The target is SchA/CurD from Streptomyces.

Target sequence: MRLVHVRIRLPCIPDDPESLRKAFLSYATPEDGVGHVSVHPGDGGDLTVGFFVTAATLPEAETVAYTVALKALSGEVALQEAYVTSYSAALVPALFDRMLHESGDDGRWTE

Starting nanobody (VHH) binder, numbered sequentially along the chain: EVQLVESGGGVVQPGGSLRLSCAASGFTVSSYNMSWVRQAPGKGPEWVSSITIPGGITLYADSVKGRFTISRDNSKNTLYLQMNSLRPEDTALYYCARDKHPFGGGRGGLHFDHSSQGTLVTVSS

Predicted starting complex, target first:
Amino acid sequence: MRLVHVRIRLPCIPDDPESLRKAFLSYATPEDGVGHVSVHPGDGGDLTVGFFVTAATLPEAETVAYTVALKALSGEVALQEAYVTSYSAALVPALFDRMLHESGDDGRWTE
Amino acid sequence: EVQLVESGGGVVQPGGSLRLSCAASGFTVSSYNMSWVRQAPGKGPEWVSSITIPGGITLYADSVKGRFTISRDNSKNTLYLQMNSLRPEDTALYYCARDKHPFGGGRGGLHFDHSSQGTLVTVSS
């Protein structure tokens, strides 16, 4: 499983990060291989979305995460003024990966 | 100087087709995320479709998905919108826009830095 961060600039971050997380996840299809999504609001309108993607290569995982993020930006009214500033794959430390496998209460994740 | 010049608008009956073109100069169309936007009379701008730099990913508004196809021809430095199965609600001024952000954005339009003047598409019986 590969972690891809998609960094997004948004003039006004909604104050419900769980709704954003579910929204981003909902734009993934089963074929995309997205197992989990995390949403990390920052200061001043910065938003980092973590996509956990099962893919054979880092470029494939990056393409999936970027595509799902753009679909969400195009489909969600709350994100209509948002734009992607960057995206990058990251190494998933073994401890971080264990924590994600123990997360359970996202319906997609616990299937 | 960055310029975008569109063409191909006109009057068409419901169910008809049109192909819009957007010729770019002053930049390479394949180096930017490019979009089509429309504005119906008395309404705000509505994002229609985009094509991205990474992977040539195409995105569509739900209202046009399956009927419209965005493409580009790098040898002609031109962006296209093929519009099929046109409906009266597709009546609008259509323009192409360049995204100022290399990775693109949502449908609100604040991320465009250059746009064409627009070509009118009228769908009426």

Every structure and binding outcome here is predicted by computation, not measured.

Trial 1. Binder Pro54 rests against target Tyr66 and Tyr87, while binder Gly109 has no steady contact. Would ordering P54I/G109L be cause for regret?

Result: No, predicted binding improves greatly, and both changes are carried forward. Ile54 meets the same two tyrosines, and Leu109 just grazes target Glu81. Isoleucine may fit the aromatic rings better or relax the backbone, but the contacts hardly explain so large a gain, and neither change can be credited alone.

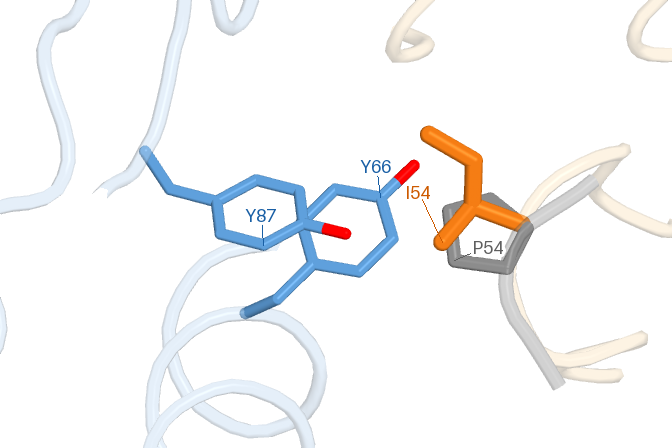
P54I beside target Tyr66 and Tyr87, with the old side chain gray, the new one orange and target residues blue. Dashes in these pictures mark polar contacts in a single prediction; only those that persist from model to model count as bonds in the text.

Trial 2. Binder Thr52 lightly brushes target Tyr66 and Leu70, and binder Gly56 makes no lasting contact. Does T52S/G56D give a better, worse or equivalent binder?

Result: A far worse binder is predicted, with no reliable placement on the target, so the changes are dropped. Little direct contact was at stake, which suggests that the loop's shape may depend on threonine's branching or glycine's flexibility.

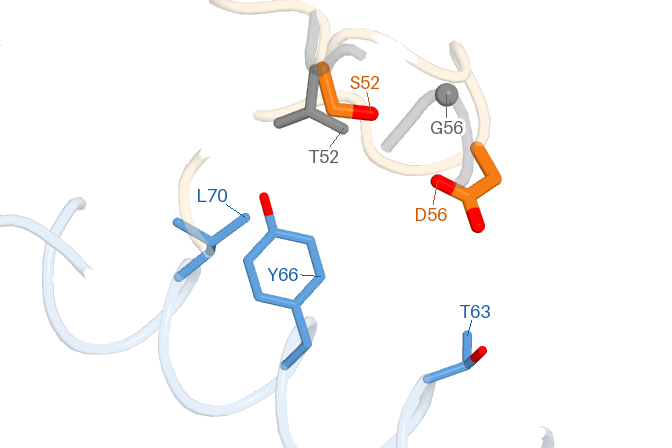
T52S/G56D overlaid on the earlier pose, near target Thr63, Tyr66 and Leu70.

Trial 3. Binder Phe103 lies along target Val84, Thr85, Ser86 and Tyr87, and its backbone hydrogen-bonds to target Tyr66. Binder Gly106 shares a backbone hydrogen bond with target Ala82. Does F103K/G106K weaken or strengthen the association?

Result: It weakens the predicted association greatly, leaving no dependable binding mode, and is discarded. Lysine is probably a poor substitute both for a flat ring on the target strand and for a glycine where two backbones meet.

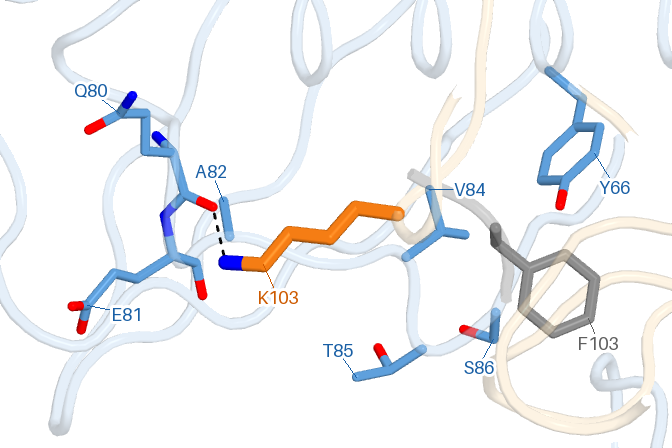
F103K with nearby target residues, including Tyr66, Val84, Thr85 and Ser86.

Trial 4. Binder Ile54 touches target Tyr66 and Tyr87, and binder Phe103 covers the target strand from Val84 to Tyr87. What happens to binding with I54P/F103V?

Result: Predicted binding gets much weaker, and the variant, which cannot be placed with confidence, is set aside. Proline is compatible with the starting interface, so suspicion falls partly on valine, which may be too short to stand in for the ring.

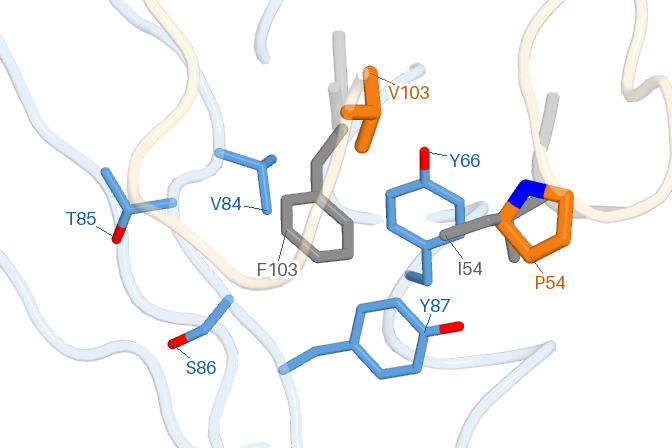
I54P/F103V overlaid on the earlier pose, with target Tyr66 and Val84 through Tyr87.

Trial 5. Neither Gly55 nor Gly56 of the binder touches the target steadily. Would G55A/G56D bind more weakly or more strongly than the best design so far?

Result: Much more weakly, the prediction says, and no clear complex emerges. The pair is not kept. Contacts do not explain this, but both variants containing Asp56 fare badly, perhaps because the loop needs a conformation that glycine adopts easily.

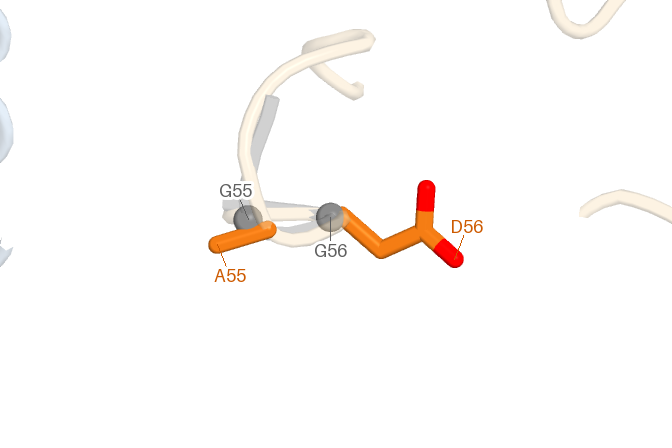
G55A/G56D overlaid on the earlier pose, with no target residue close enough to draw.

Trial 6. Binder Ile54 sits against target Tyr66 and Tyr87, while binder Gly105 skims target Leu70, Leu73, Ser74, Ala82 and Tyr83. How would you describe the impact of I54F/G105M on binding?

Result: Strongly negative, as modelled, with the binder's position left uncertain, so neither change stays. Both add bulk. Gly105 lies between the target's helix and strand, where a side chain may force the binder loop to shift.

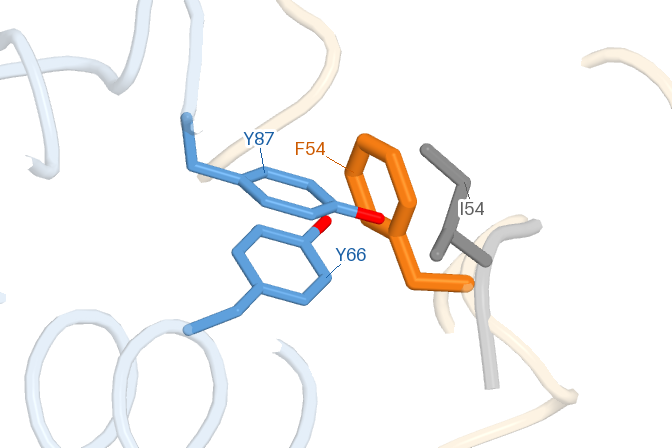
I54F overlaid on the earlier pose, beside target Tyr66 and Tyr87.

Trial 7. Binder His101 leans on target Tyr83, and the backbone of binder Gly106 bonds to that of target Ala82. Would H101R/G106M be a regrettable order?

Result: Probably, since predicted binding gets far worse and no trustworthy arrangement remains. The variant is dropped. Methionine could hinder the close backbone approach at position 106, although this trial cannot separate the two changes.

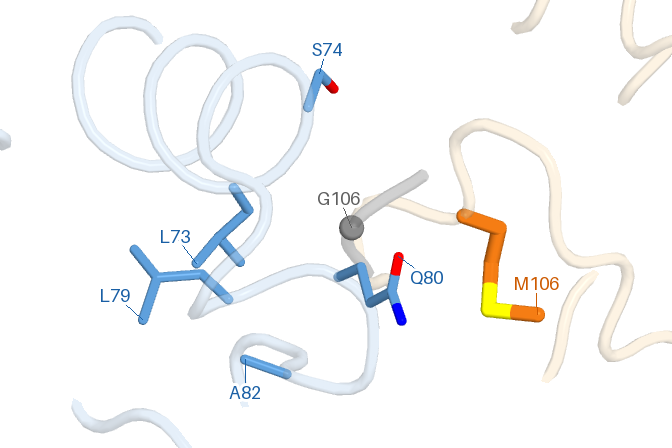
G106M among target Leu73, Ser74, Leu79, Gln80 and Ala82.

Trial 8. Binder Gly104 and Gly106 form backbone hydrogen bonds with target Val84 and Ala82, respectively. Is G104F/G106N a better binder, a worse one or equivalent?

Result: It is computed to be far worse, lacks a settled position and is rejected. These glycines pair with the target much as a neighboring strand would, and side chains may crowd or distort that pairing.

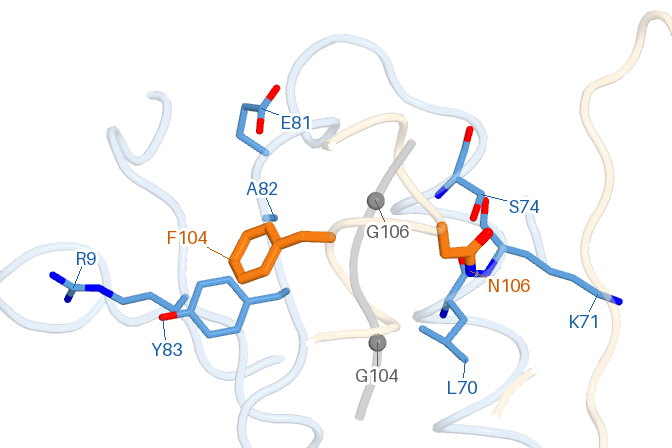
G104F/G106N overlaid on the earlier pose, with target residues including Leu70, Ser74, Ala82 and Tyr83.

Trial 9. Binder Ile57 contacts Tyr66 and Thr67 on the target helix, and binder His101 contacts target Tyr83. Does I57H/H101S strengthen or weaken the association?

Result: It sharply weakens the modelled association, yields no convincing complex and goes no further. Histidine is more polar than isoleucine and serine much smaller than histidine, so packing may suffer at two sites at once.

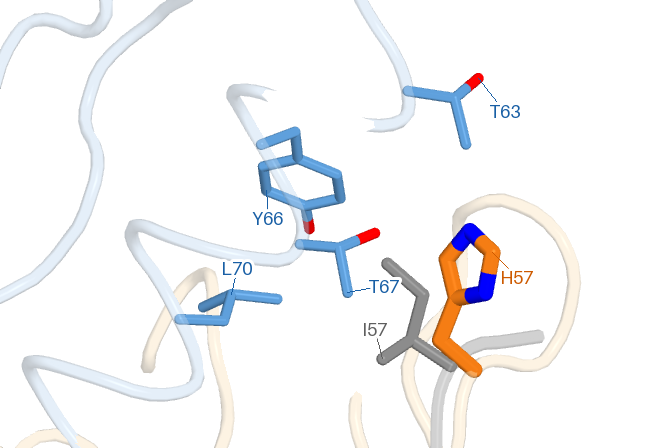
I57H overlaid on the earlier pose, near target Thr63, Tyr66, Thr67 and Leu70.

Trial 10. Binder His101 and Phe103 together cover the target strand from Tyr83 to Tyr87. What happens to binding if we go with H101M/F103Y?

Result: It is expected to get much weaker, with no reliable docking, and both changes are discarded. Tyrosine keeps the ring but adds a hydroxyl that may be awkward to accommodate, while methionine may suit target Tyr83 less well. Either could contribute.

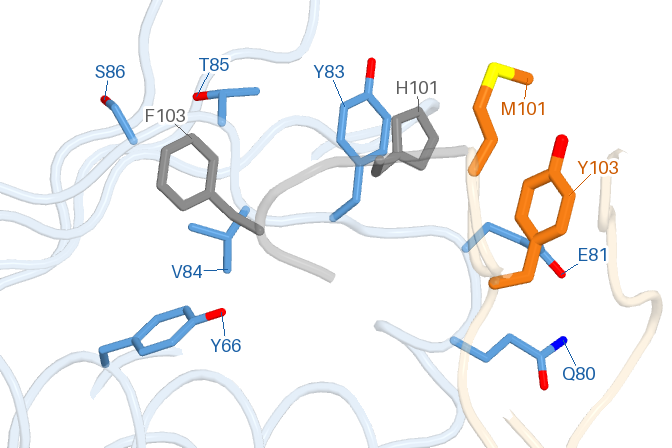
H101M/F103Y overlaid on the earlier pose, with target residues including Tyr66 and Tyr83 through Ser86.

Trial 11. Binder Ile57 rests on target Tyr66 and Thr67, and binder Gly106 pairs with the backbone of target Ala82. Would I57T/G106A bind more weakly than the best design so far, or more strongly?

Result: Far more weakly, by prediction, and with no well-defined placement, so it is not retained. Threonine offers the helix less nonpolar surface, and even alanine's methyl group may be too much at position 106.

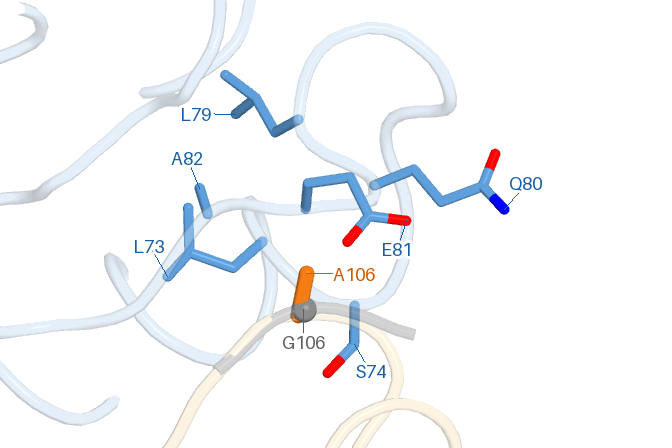
G106A with target Leu73, Ser74 and Leu79 through Ala82.

Trial 12. Binder Gly105 makes glancing contact with the target's helix and strand, next to the bond between binder Gly106 and target Ala82. How would you describe the effect of G105E/G106A?

Result: Very negative, according to the prediction, which finds no secure binding mode. The pair is dropped. Losing adjacent glycines probably restricts the loop, and glutamate would bring a charge near target Leu70 and Leu73.

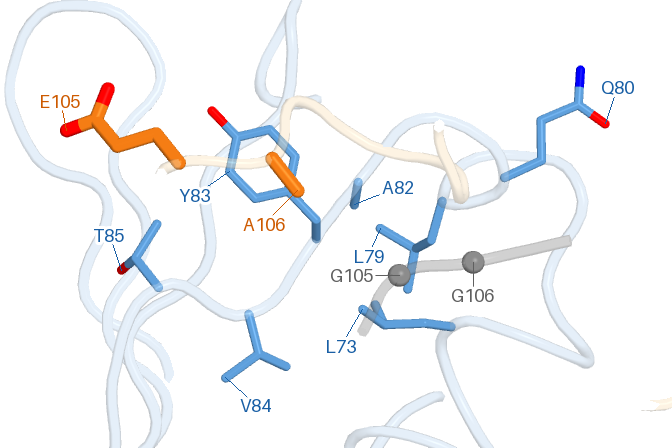
G105E/G106A overlaid on the earlier pose, with target residues including Leu73, Ala82, Tyr83 and Val84.

Trial 13. Binder Leu59 lies against target Leu70 and Lys71, and binder Phe103 against target Val84 through Tyr87. Is L59V/F103S an order you would regret?

Result: Probably, because computed binding falls steeply and the binder can no longer be positioned reliably. Neither change is kept. Both shorten a hydrophobic side chain, plausibly loosening the hold on helix and strand together.

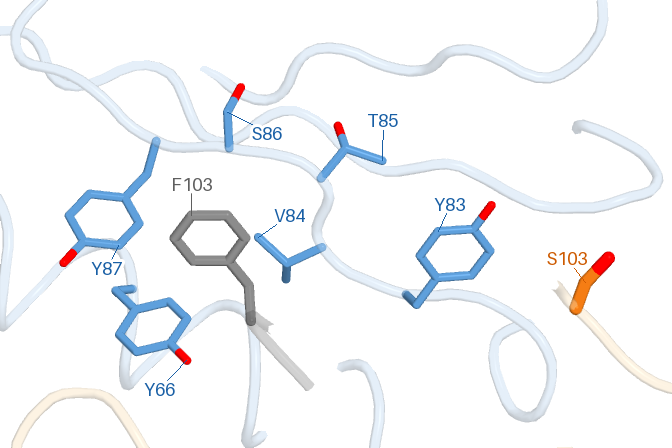
F103S overlaid on the earlier pose, with target Tyr66 and Tyr83 through Tyr87.

Trial 14. Binder His101 touches target Tyr83, and binder Leu110 touches target Glu81. Evaluate H101R/L110S: better binder, worse binder or equivalent?

Result: A better binder is predicted, and it becomes the best design so far. Arg101 stays against target Tyr83, and Ser110 hydrogen-bonds to target Glu81, although binder Ile54 loses target Tyr87 and binder Phe103 loses target Ser86. A hydroxyl likely suits a carboxylate better than leucine does, and arginine can lie flat on an aromatic ring, but the credit cannot be divided. Arginine's acceptance here points to G106M as the likelier problem in trial 7.

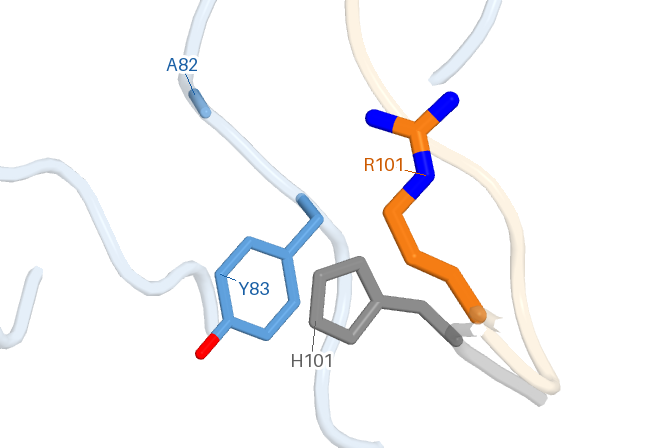
H101R beside target Ala82 and Tyr83.

Trial 15. Binder Ile57 spans target Tyr66 and Thr67, and binder Arg101 rests on target Tyr83. Does I57V/R101H weaken or strengthen the association?

Result: It weakens the predicted association, so Ile57 and Arg101 stay. Val57 reaches only Thr67, while His101 still meets Tyr83. Binder Ile54 and Phe103 regain target Tyr87 and Ser86, respectively, and binder Arg107 gains contact with target Ser74 but loses its backbone bond to target Gln80. That lost bond and valine's shorter reach may outweigh the gains.

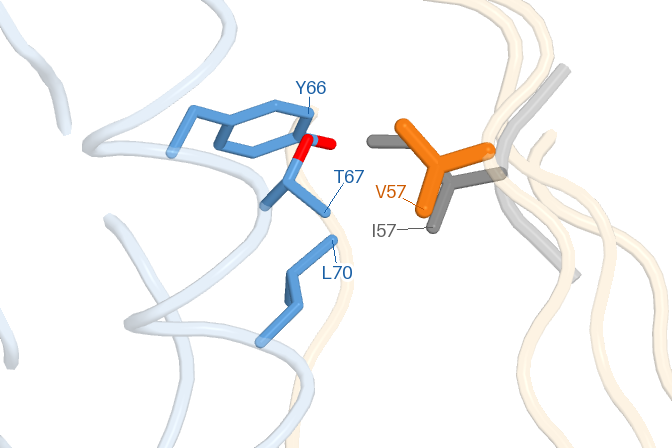
I57V with target Tyr66, Thr67 and Leu70.

Trial 16. Binder Pro102 has no steady partner, while binder Phe103 touches target Val84, Thr85 and Tyr87 and bonds through its backbone to target Tyr66. What happens to binding with P102K/F103Y?

Result: Modelled binding gets weaker, and the variant is set aside. Lys102 finds no steady partner either. Tyr103 keeps the old contacts and adds packing against target Tyr66 and Ser86, and binder Ile57 reaches target Leu70. However, binder Arg107 leaves target Val77, and binder Ser110 loses its bond to target Glu81. Removing the rigid proline or adding the hydroxyl may disturb the loop farther along.

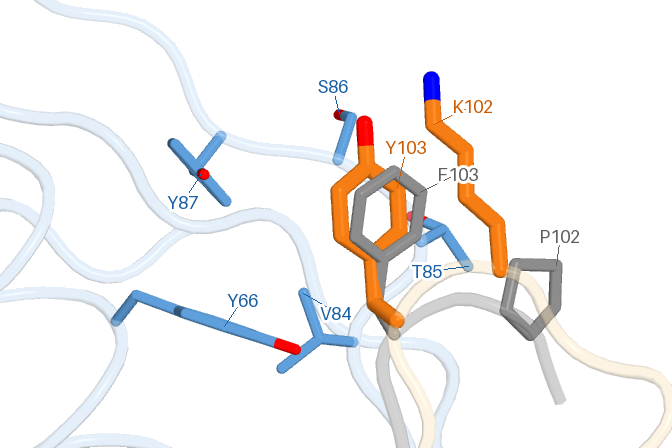
P102K/F103Y with target Tyr66 and Val84 through Tyr87.

Trial 17. Binder Phe103 engages target Tyr66 and the strand, and binder Gly105 grazes target Leu70, Leu73 and Ala82 through Val84. Would F103Y/G105W bind more weakly or more strongly than the best design so far?

Result: Much more weakly, as predicted, so it is not adopted. Trp105 settles on target Leu70, Leu73 and Ser74 and takes over the backbone bond to target Val84. Binder Ile54, Leu59 and Arg107 also gain contacts, with target Tyr87, Ser74 and the Leu73 backbone, respectively. Yet binder Gly104 and Gly106 lose their backbone bonds, Arg107 leaves target Val77, and Tyr103 keeps only target Thr85 and Tyr87. The loop seems to slip out of register to fit the tryptophan, at a cost the new packing does not repay.

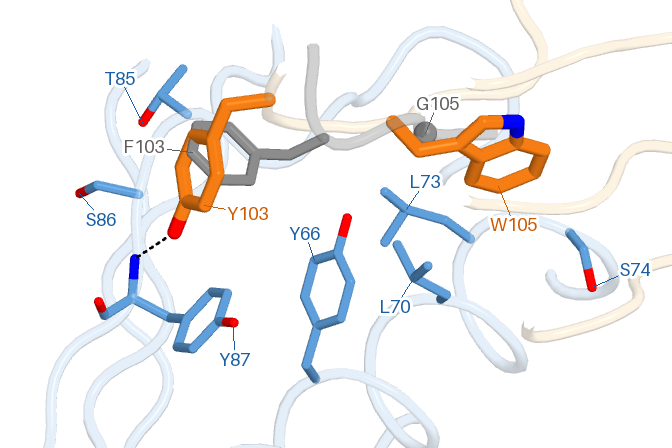
F103Y/G105W with target Tyr66, Leu70, Leu73, Ser74 and Thr85 through Tyr87.

Trial 18. Binder Leu59 contacts target Leu70 and Lys71, and binder Gly105 lightly touches the helix and strand. How would you describe the impact of L59V/G105E?

Result: Strongly negative in the prediction, with no credible placement, and the changes are dropped. Valine may fall short of the helix, and glutamate may bury a charge beside the target's leucines. Neither change is tested alone.

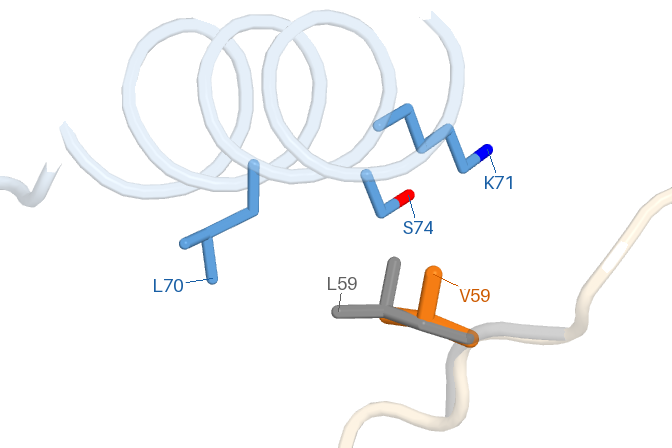
L59V overlaid on the earlier pose, near target Leu70, Lys71 and Ser74.

The best design overall comes from trial 14 and carries P54I/H101R/G109L/L110S. It is predicted to bind far better than the start, with a confidently modelled interface.

Final sequence: EVQLVESGGGVVQPGGSLRLSCAASGFTVSSYNMSWVRQAPGKGPEWVSSITIIGGITLYADSVKGRFTISRDNSKNTLYLQMNSLRPEDTALYYCARDKRPFGGGRGLSHFDHSSQGTLVTVSS

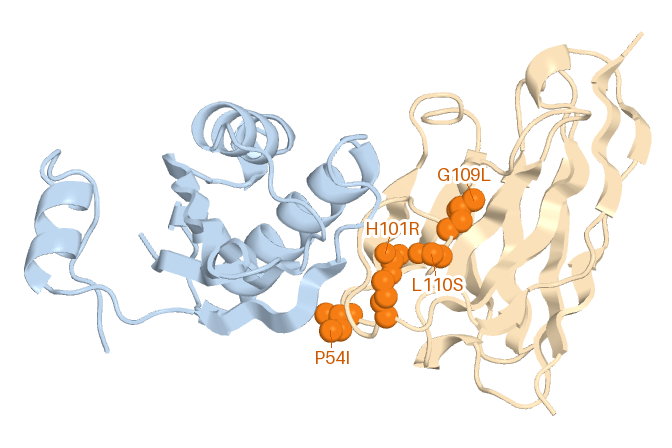
The whole final complex, with the target pale blue, the binder pale orange and side chains that differ from the start as orange spheres.

The predictions favor a binder that holds the target's helix with hydrophobic side chains and pairs with its loop and strand through the backbone. On the helix, binder Ile54 and Ile57 meet target Tyr66, Ile57 also meets Thr67, binder Leu59 covers Leu70 and Lys71, and binder Trp47 rests on Ser74. On the strand, phenylalanine is favored at binder position 103, with binder Arg101 and His111 against target Tyr83. Binder Gly104 and Gly106 bond to the backbones of target Val84 and Ala82, and binder Arg107 and Gly108 to that of target Gln80. A small hydrogen-bond donor at binder position 110 appears to suit target Glu81.

Because the changes come in pairs, preferences at single positions remain inferences. With that caution, the predictions argue against replacing binder Phe103, putting smaller or more polar residues at 57, shortening Leu59, or adding side chains to the glycines at 55, 56 and 104 through 106. Extra packing is not favored when it costs the hydrogen bonds that align the binder's long loop with the target.